A nanobody against a Kribbella DUF3892 protein

The surface covered by this nanobody lay on a DUF3892 domain-containing protein from Kribbella. It took in the chain's N-terminus, a helix bearing small nonpolar side chains between an aspartate and an arginine, an arginine-rich strand, and a short acidic turn.

Target sequence: MSLASQSMVLVTAIRLANGHDDLDGVTTVRWEGNAGPEESSIGDLVVWIARSRGHAYLQWPSGQRGPRLQVANQRTRRSVRSGLTADGSDGLLSLPRF

Starting nanobody: DVQLVESGGGLVQPGGSLRLSCAASGDFDRDYIMGWYRQAPGKQRELVATILTSGSPIYADSVKGRFTISRDNAKNTVYLQMNSLRPEDTAVYYCNALVRIRVGIFEDYWGQGTLVTVSS

Computed backbone of the complex, before any changes:
């Protein structure tokens, strides 16, 4: 199933580009869909969240739902973030890697 | 930078058809997402249709079944086939490209817009 057919997804893992360890390095997310786990590019999330009323939340390995993902806007630039955790890092960076 | 050239707008009667085209040119990463947005007088700009990198289209509910978005990757061009046009489809239609400028950072580029008028 594609992201386009979902109204809400739970993001469970991230992929970072080689040599990156920060939020700007996230290339791909894994999310749970009706037919099991799916993967989407971070650019697709930008469009889906910002332009198509998509709702995405982190899901921690414990199964608990984390914060909602948002598209950050800095002038003409767009990026995805979820918000700071207690240690000051973005919650996306606390998800498992794949 | 990226430049977007729209064409195909015009005046059409209700029930008619138009085909919009938007050609993208410039030096940018191939991971980009193109789509069509529209703005009627007094309203906010809204998504009409876009094609995700997965190849899946997204349509506004108001145009599903009537509009079809397609893409020719060789020409960096996106098309919007608009059928069964209604007066409420009257708007300026803008092409958008969301272009990856760094791994996780994207930038919007907009065309100048093409007017579509649907009236008897």
């Amino acid at each position: 199933m594609s992201l386009a057919s979902q109204s809400m997804v739970l993001v469970t893992a991230i992929r970072l580009a080689n040599g990156h360890d920060d939020l700007d390095g996230v290339t791909t997310v894994r999310w749970e869909g009706n037919a099991g786990p799916e993967e989407s590019s971070i650019g697709d999330l930008v469009v889906w969240i910002a332009r198509s009323r998509g709702h995405a939340y982190l899901q921690w390995p414990s199964g608990q739902r984390g914060p909602r993902l948002q598209v950050a806007n800095q002038r003409t630039r767009r990026s995805v973030r979820s918000g700071l955790t207690a240690d000051g890092s973005d919650g996306l960076l606390s998800l498992p890697r794949f | 930078d990226v430049q977007l050239v729209e064409s195909g707008g015009g005046l059409v009667q209700p029930g008619g058809s138009l085909r919009l085209s938007c050609a993208a040119s410039g030096d940018f990463d191939r991971d980009y997402i193109m789509g069509w947005y529209r703005q009627a007088p007094g309203k906010q700009r809204e998504l009409v249709a876009t094609i995700l990198t997965s190849g899946s289209p997204i349509y506004a509910d108001s145009v599903k079944g009537r509009f079809t978005i397609s893409r020719d990757n060789a020409k960096n061009t996106v098309y919007l086939q608009m059928n069964s046009l209604r007066p409420e489809d009257t708007a300026v239609y803008y092409c958008n490209a969301l272009v990856r400028i760094r791994v996780g950072i994207f930038e919007d580029y907009w065309g100048q817009g093409t007017l579509v008028t649907v009236s008897s």

Residues are numbered sequentially along each chain, not by an antibody scheme. All structures and outcomes here were predicted by computer, and no binding was measured. Each trial changed the best design so far, initially the starting nanobody, and was compared with it.

Trial 1 changed the binder's Glu107 to Thr and Asp108 to Glu, in CDR3. Glu107 had hydrogen-bonded to target Thr76, while Asp108 had bonded to that residue's backbone and formed salt bridges with target Arg51 and Arg78. When the pair was modeled, the complex was strongly destabilized. These interactions all survived, so the contacts did not explain the loss.

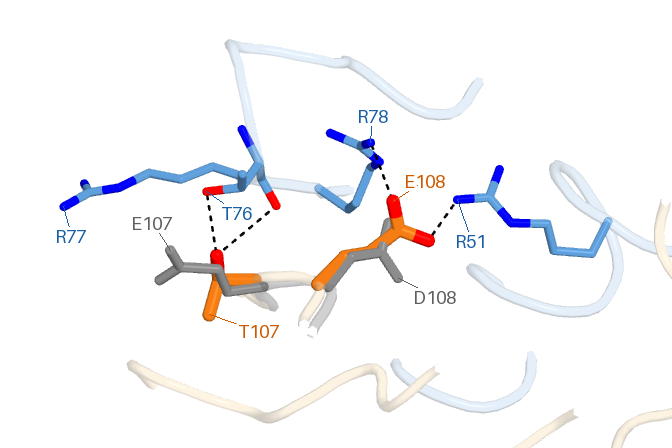
Glu107 to Thr and Asp108 to Glu near target Arg51, Thr76, Arg77 and Arg78, with old side chains gray, new ones orange and target residues blue. Dashes in these pictures mark polar contacts in a single prediction; the text counts only contacts that most of the models share.

Trial 2 changed the same partners of target Thr76, this time Glu107 to Tyr and Asp108 to Glu. Predicted binding dropped sharply. Tyr107 only grazed Thr76, and several contacts elsewhere vanished, although Glu108 kept the salt bridges. Suspicion fell on the longer acid common to both trials, but it was never tested alone.

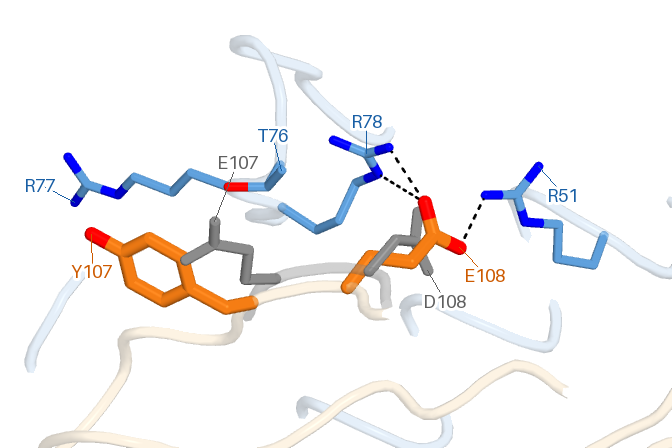
Glu107 to Tyr and Asp108 to Glu beside target Arg51, Thr76, Arg77 and Arg78.

Trial 3 took Thr53 to Asn in CDR2, where the threonine had hydrogen-bonded to target Ser41 and Asp44. Computed affinity worsened. Asparagine made the same contacts, so any advantage of threonine presumably lay in something subtler, such as its branched shape.

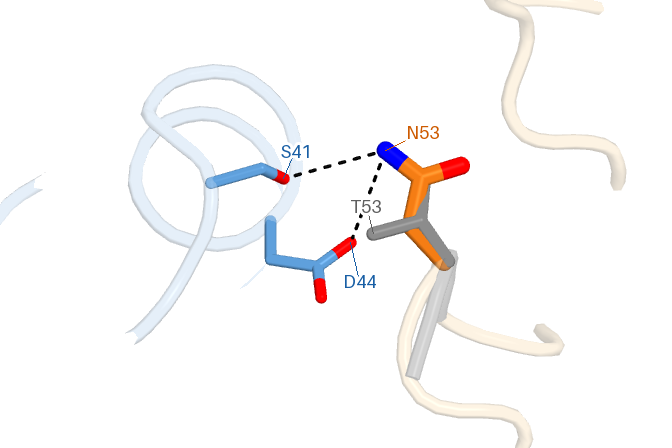
Thr53 to Asn beside target Ser41 and Asp44.

Trial 4 changed Leu52 to Asn. The CDR2 leucine had rested against target Ala4, Asp44 and Val47. The variant was expected to bind far more weakly than the best design so far, and it could not be placed reliably on the target. A polar amide was probably a poor replacement for leucine's broad nonpolar surface.

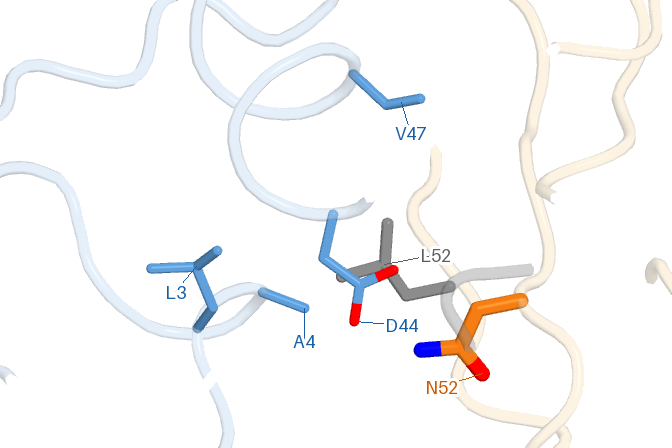
Leu52 to Asn, overlaid on the earlier pose, with target Leu3, Ala4, Asp44 and Val47.

Trial 5 changed Ile105 to Ser in CDR3, where the isoleucine had lain against target Asp24 and Arg77. In the model, the complex was destabilized. Serine gained a hydrogen bond to Asp24 but lost the packing, perhaps being too small to cover any of the arginine's side chain.

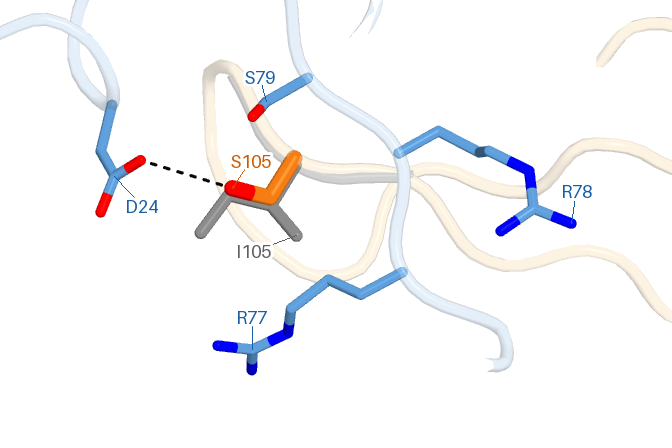
Ile105 to Ser among target Asp24, Arg77, Arg78 and Ser79.

Trial 6 combined Ile33 to Leu with Asp108 to Gly. Ile33, in CDR1, had covered target Gly43 and Val47, and Asp108 had paired with target Arg51 and Arg78. Predicted binding fell. Leu33 kept the packing, but glycine could form no salt bridges, a plausible cost. Target Arg51 traded its hydrogen bond with binder Tyr37 for bonds to binder Leu33, Met34 and Thr50.

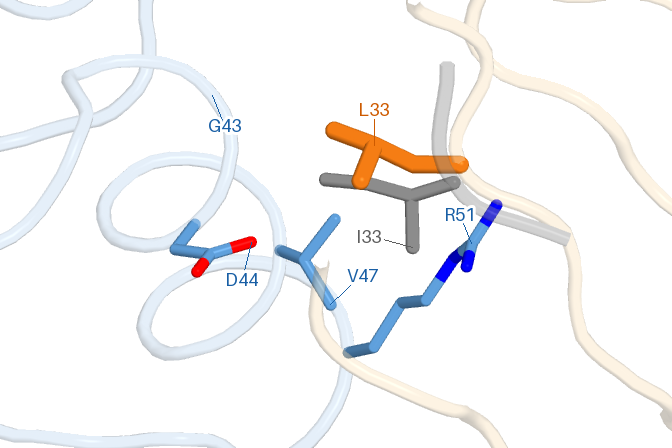
Ile33 to Leu near target Gly43, Asp44, Val47 and Arg51.

Trial 7 changed Val99 to Ile and Gly104 to Ala, both in CDR3. Val99 had made no lasting target contact, and Gly104 had shared a backbone hydrogen bond with target Asp24. Modeled affinity improved, and both substitutions were carried forward. Ala104 kept the bond and added packing against Asp24, while Ile99 stayed off the target. The new methyl group may have filled a small gap, though Ile99 could have helped by shaping the loop.

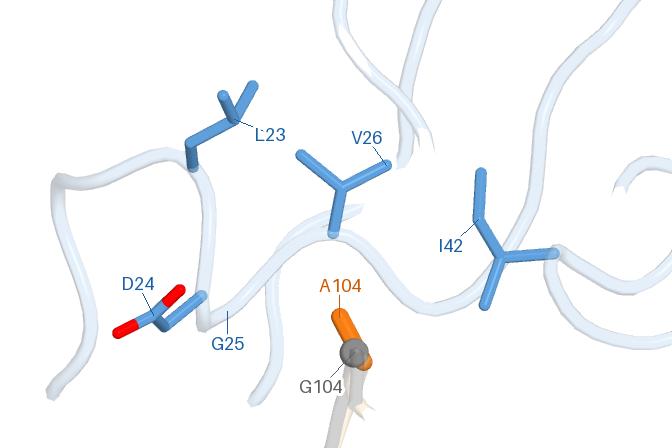
Gly104 to Ala beside target Leu23, Asp24, Gly25, Val26 and Ile42.

Trial 8 changed Ser56 to Leu and Ile105 to Lys. Ser56 had hydrogen-bonded to target Ser2, and Ile105 had leaned on target Arg77. Much weaker binding was predicted, and no dependable pose emerged. Leucine cannot make the side-chain hydrogen bond, and lysine would bring positive charge close to arginines, so either might have been responsible.

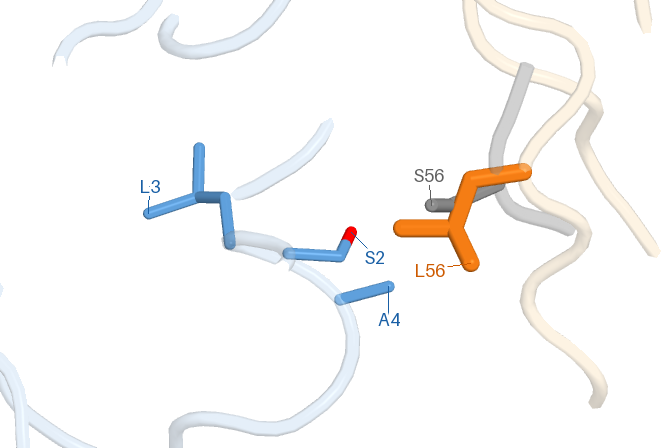
Ser56 to Leu, overlaid on the earlier pose, with target Ser2, Leu3 and Ala4.

Trial 9 paired Leu98 to Ile with Ala104 to Tyr. Leu98 had touched target Val46 and Arg78, and Ala104 had sat against target Asp24. When these were modeled, the complex was greatly destabilized and its arrangement became uncertain. Tyrosine may have been too bulky for a position held so close to the target backbone, although the altered branching at 98 could also have mattered.

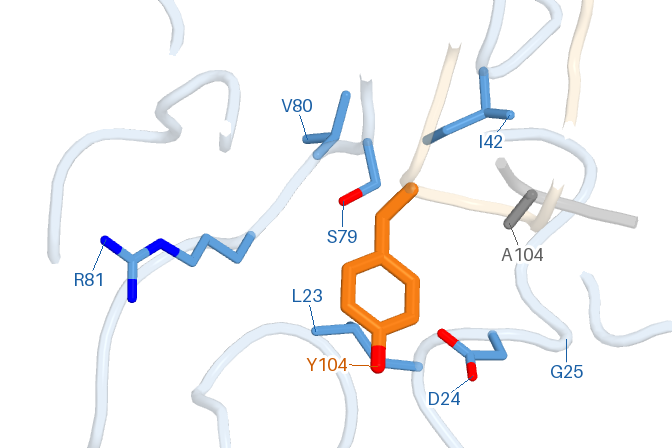
Ala104 to Tyr, overlaid on the earlier pose, near target Leu23, Asp24, Gly25, Ile42 and Ser79.

Trial 10 changed Ile33 to Thr and Ile58 to Met. Ile33 had covered target Gly43 and Val47, and Ile58 had touched target Ala4 and Ser52. Computed binding dropped steeply. Thr33 no longer reached Gly43, while Met58 extended to target Trp48, and binder Leu52 lost target Ala4. Poorer nonpolar cover of the helix was one possible cause.

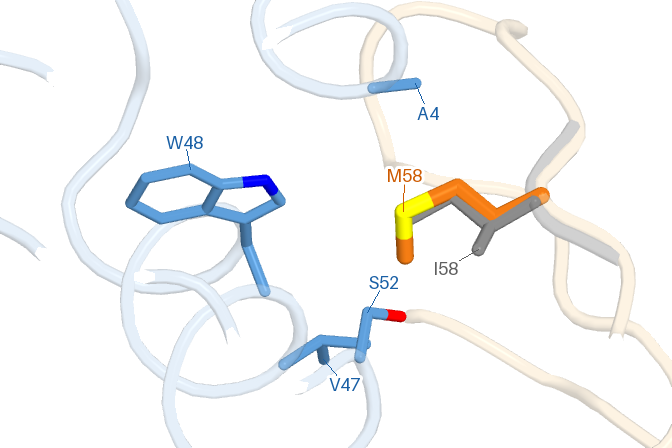
Ile58 to Met among target Ala4, Val47, Trp48 and Ser52.

Trial 11 returned to Thr53 to Asn, now in the design carrying Ile99 and Ala104. Threonine had still bonded to target Ser41 and Asp44. Predicted affinity worsened again. This time only the backbone bond to Asp44 remained. Since asparagine had also fared worse with the bonds intact, threonine's shape seemed the likelier advantage.

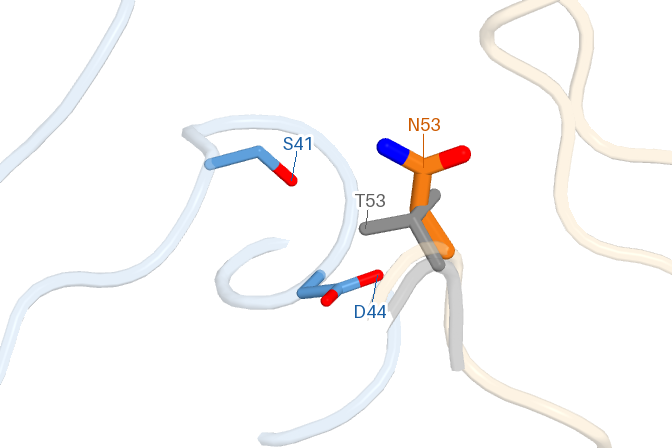
Thr53 to Asn with target Ser41 and Asp44.

Trial 12 changed Leu52 to Ala and Asn96 to Ser. Leu52 had packed against target Ala4, Asp44 and Val47, whereas Asn96 had only brushed target Arg51. The variant was expected to bind far more weakly, and it lacked a trustworthy pose. Alanine would leave most of leucine's space empty, a likely explanation given trial 4, though Ser96 could not be excluded.

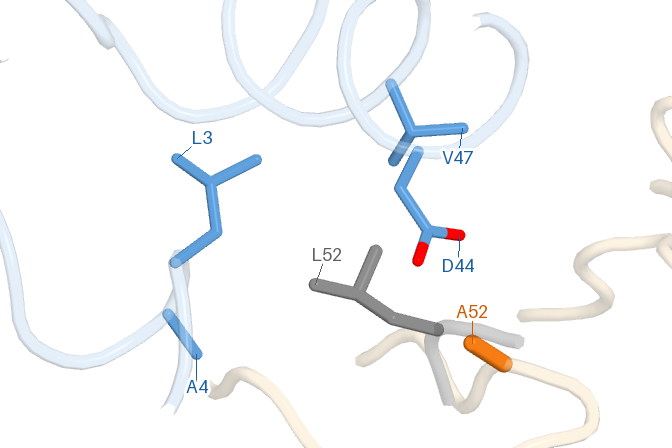
Leu52 to Ala, overlaid on the earlier pose, with target Leu3, Ala4, Asp44 and Val47.

Trial 13 changed Leu98 to Phe and Ile101 to Leu. Leu98 had contacted target Val46 and Arg78, and Ile101 target Arg77. The modeled complex was strongly destabilized. Both new residues kept those contacts, and Phe98 also reached target Val47, but binder Leu52, Val103 and Phe106 each lost some packing. The larger ring may have pushed the surrounding interface out of place.

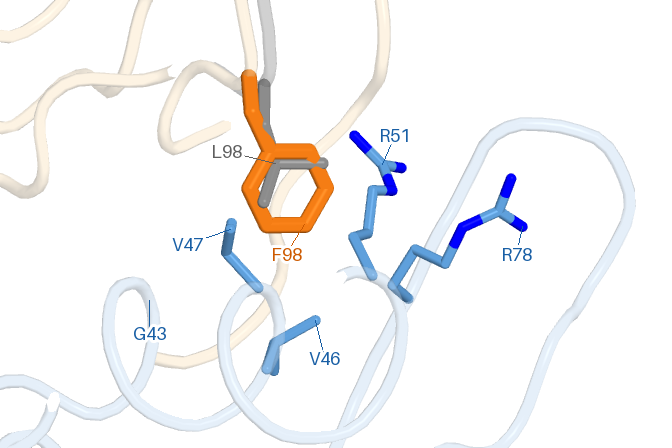
Leu98 to Phe among target Gly43, Val46, Val47, Arg51 and Arg78.

Trial 14 combined Thr50 to Trp with Ala104 to Asn. Thr50 had skimmed target Val47, and Ala104 had bonded to and packed against target Asp24. Predicted binding fell sharply, with no reliable placement on the target. Both substitutions added bulk, so crowding at either site was plausible.

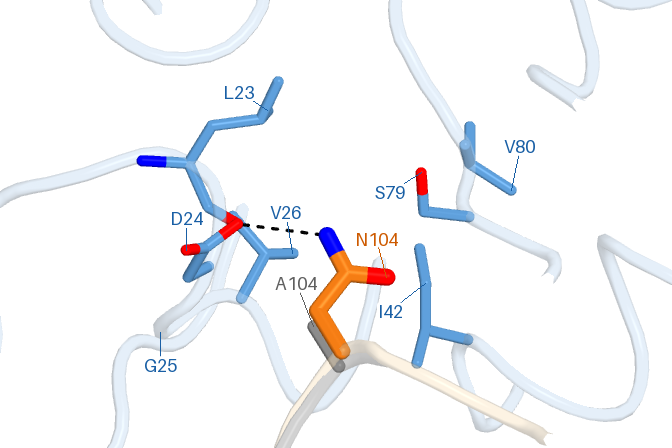
Ala104 to Asn near target Leu23, Asp24, Gly25, Val26 and Ile42.

Trial 15 changed Glu107 to Gln and Asp108 to Gln. Both acids had bonded to target Thr76, and Asp108 also to target Arg51 and Arg78. Computed affinity worsened greatly. The bonds to Thr76 persisted, but the salt bridges disappeared. Removing negative charge beside these arginines probably hurt, though the Glu108 variants suggested that side-chain length mattered too.

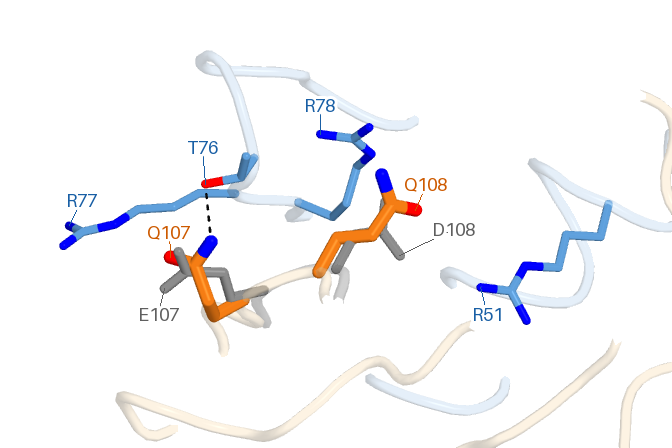
Glu107 to Gln and Asp108 to Gln beside target Arg51, Thr76, Arg77 and Arg78.

Trial 16 changed Ile105 to Gln and Phe106 to Leu. Ile105 had touched target Arg77, while Phe106 had covered target Ile42 and Gly43 and bonded to the backbone of target Arg78. Predicted binding was on par with the best design so far, which was retained. Both replacements preserved these contacts, and Leu106 added packing against Arg78. An aromatic ring was apparently dispensable at 106, at least alongside Gln105.

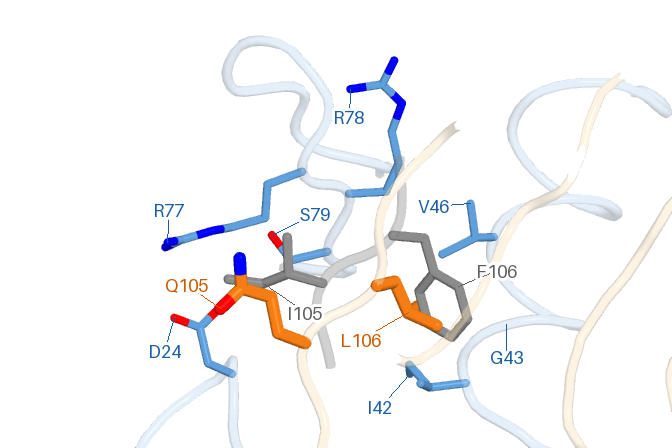
Ile105 to Gln and Phe106 to Leu near target Asp24, Ile42, Gly43, Arg77 and Arg78.

Trial 17 changed Thr50 to Gln and Leu52 to Val. Thr50 had lightly touched target Val47, and Leu52 had spanned target Ala4, Asp44 and Val47. In the model, the complex was greatly destabilized and had no well-defined pose. Valine is nonpolar but shorter, so leucine's reach may have been needed, although Gln50 could have contributed.

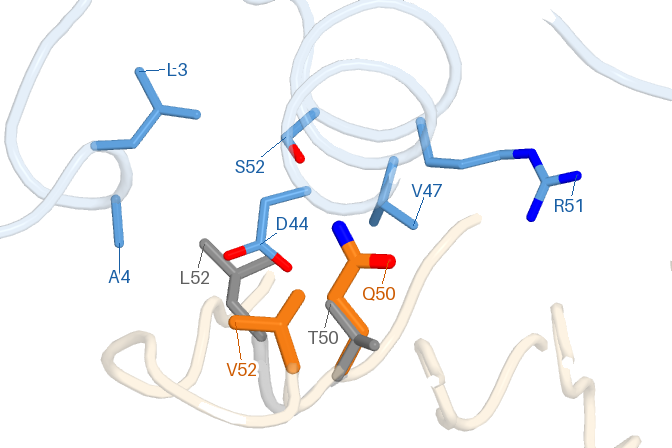
Thr50 to Gln and Leu52 to Val, overlaid on the earlier pose, near target Ala4, Asp44, Val47 and Arg51.

Trial 18 changed Ser54 to Pro and Ile105 to Thr. The backbone of Ser54 had hydrogen-bonded to target Asp44, and Ile105 had packed against target Arg77. Predicted binding rose, and both substitutions were kept. Pro54 made no persistent contact, Thr105 only grazed target Arg77, Arg78 and Ser79, and binder Thr53 lost its bond to target Ser41. However, binder Thr50, Asn96 and Leu98 gained contacts with target Val47, Arg51 and Gly43, respectively. The binder may have settled more closely onto the helix, but neither substitution could be credited alone.

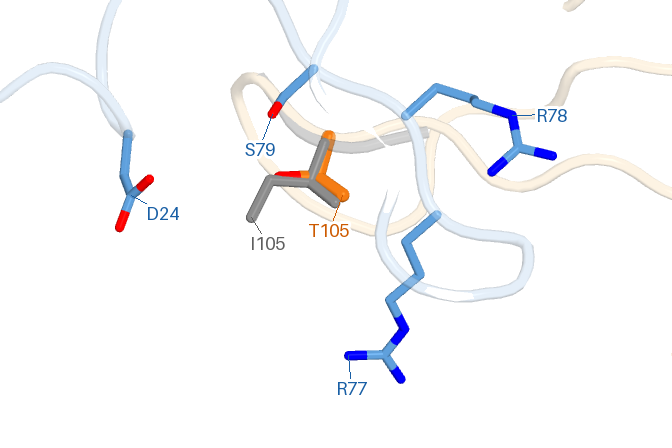
Ile105 to Thr among target Asp24, Arg77, Arg78 and Ser79.

Trial 19 changed Val103 to Pro in CDR3, where the valine had touched target Ala17 and Gly25. Modeled affinity improved, and the substitution was kept. Proline retained only the Ala17 contact, while neighboring binder Ala104 gained packing against target Val26. Its ring probably restrained the loop in a shape suited to this surface.

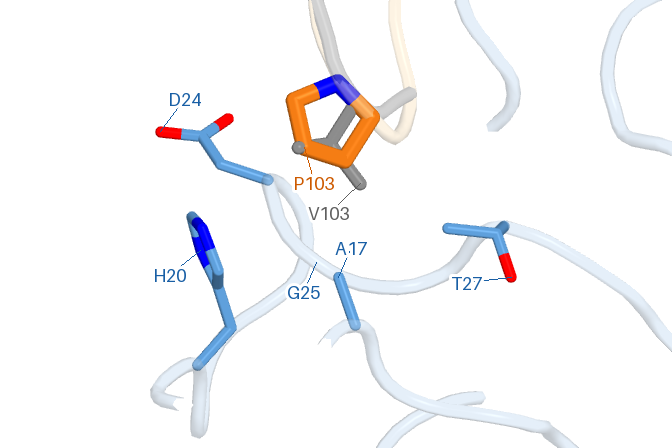
Val103 to Pro near target Ala17, His20, Asp24, Gly25 and Thr27.

That variant was the best overall, carrying Pro54, Ile99, Pro103, Ala104 and Thr105. It had a confidently modeled interface and was predicted to bind far better than the starting nanobody.

Final sequence: DVQLVESGGGLVQPGGSLRLSCAASGDFDRDYIMGWYRQAPGKQRELVATILTPGSPIYADSVKGRFTISRDNAKNTVYLQMNSLRPEDTAVYYCNALIRIRPATFEDYWGQGTLVTVSS

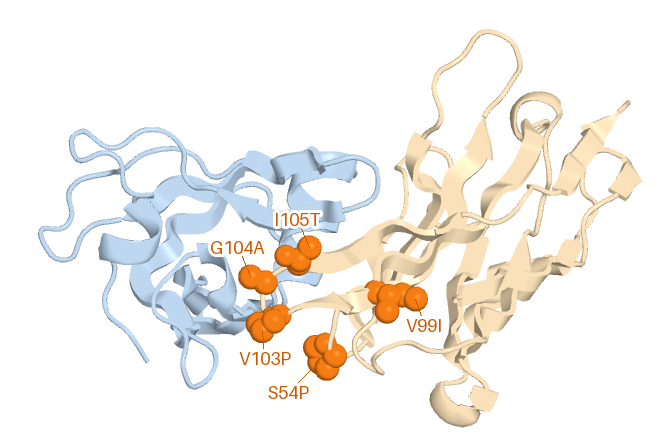
The whole final complex, with the target pale blue, the binder pale orange and side chains differing from the start as orange spheres.

The predictions favored closely fitted nonpolar cover for the target helix around Gly43, Val46 and Val47, supplied by binder Ile33, Leu52 and Leu98, with Ile58 near target Ala4. Binder position 106 covered target Ile42 with either Phe or, alongside Gln105, Leu. Among polar contacts, they favored Thr53 at target Asp44 and the short acid Asp108 between target Arg51 and Arg78, with Glu107 at target Thr76. Near target Asp24 and Arg77, they favored a compact loop of Pro103, Ala104 and Thr105, although only the proline was tested alone.

The substitutions to avoid, on these predictions, were a polar or shorter residue at binder position 52, Asn at 53 and Ser at 105. With less certainty, because they came in pairs, so were extra bulk at 50, 98 or 104, positive charge at 105, and lengthening or neutralizing Asp108.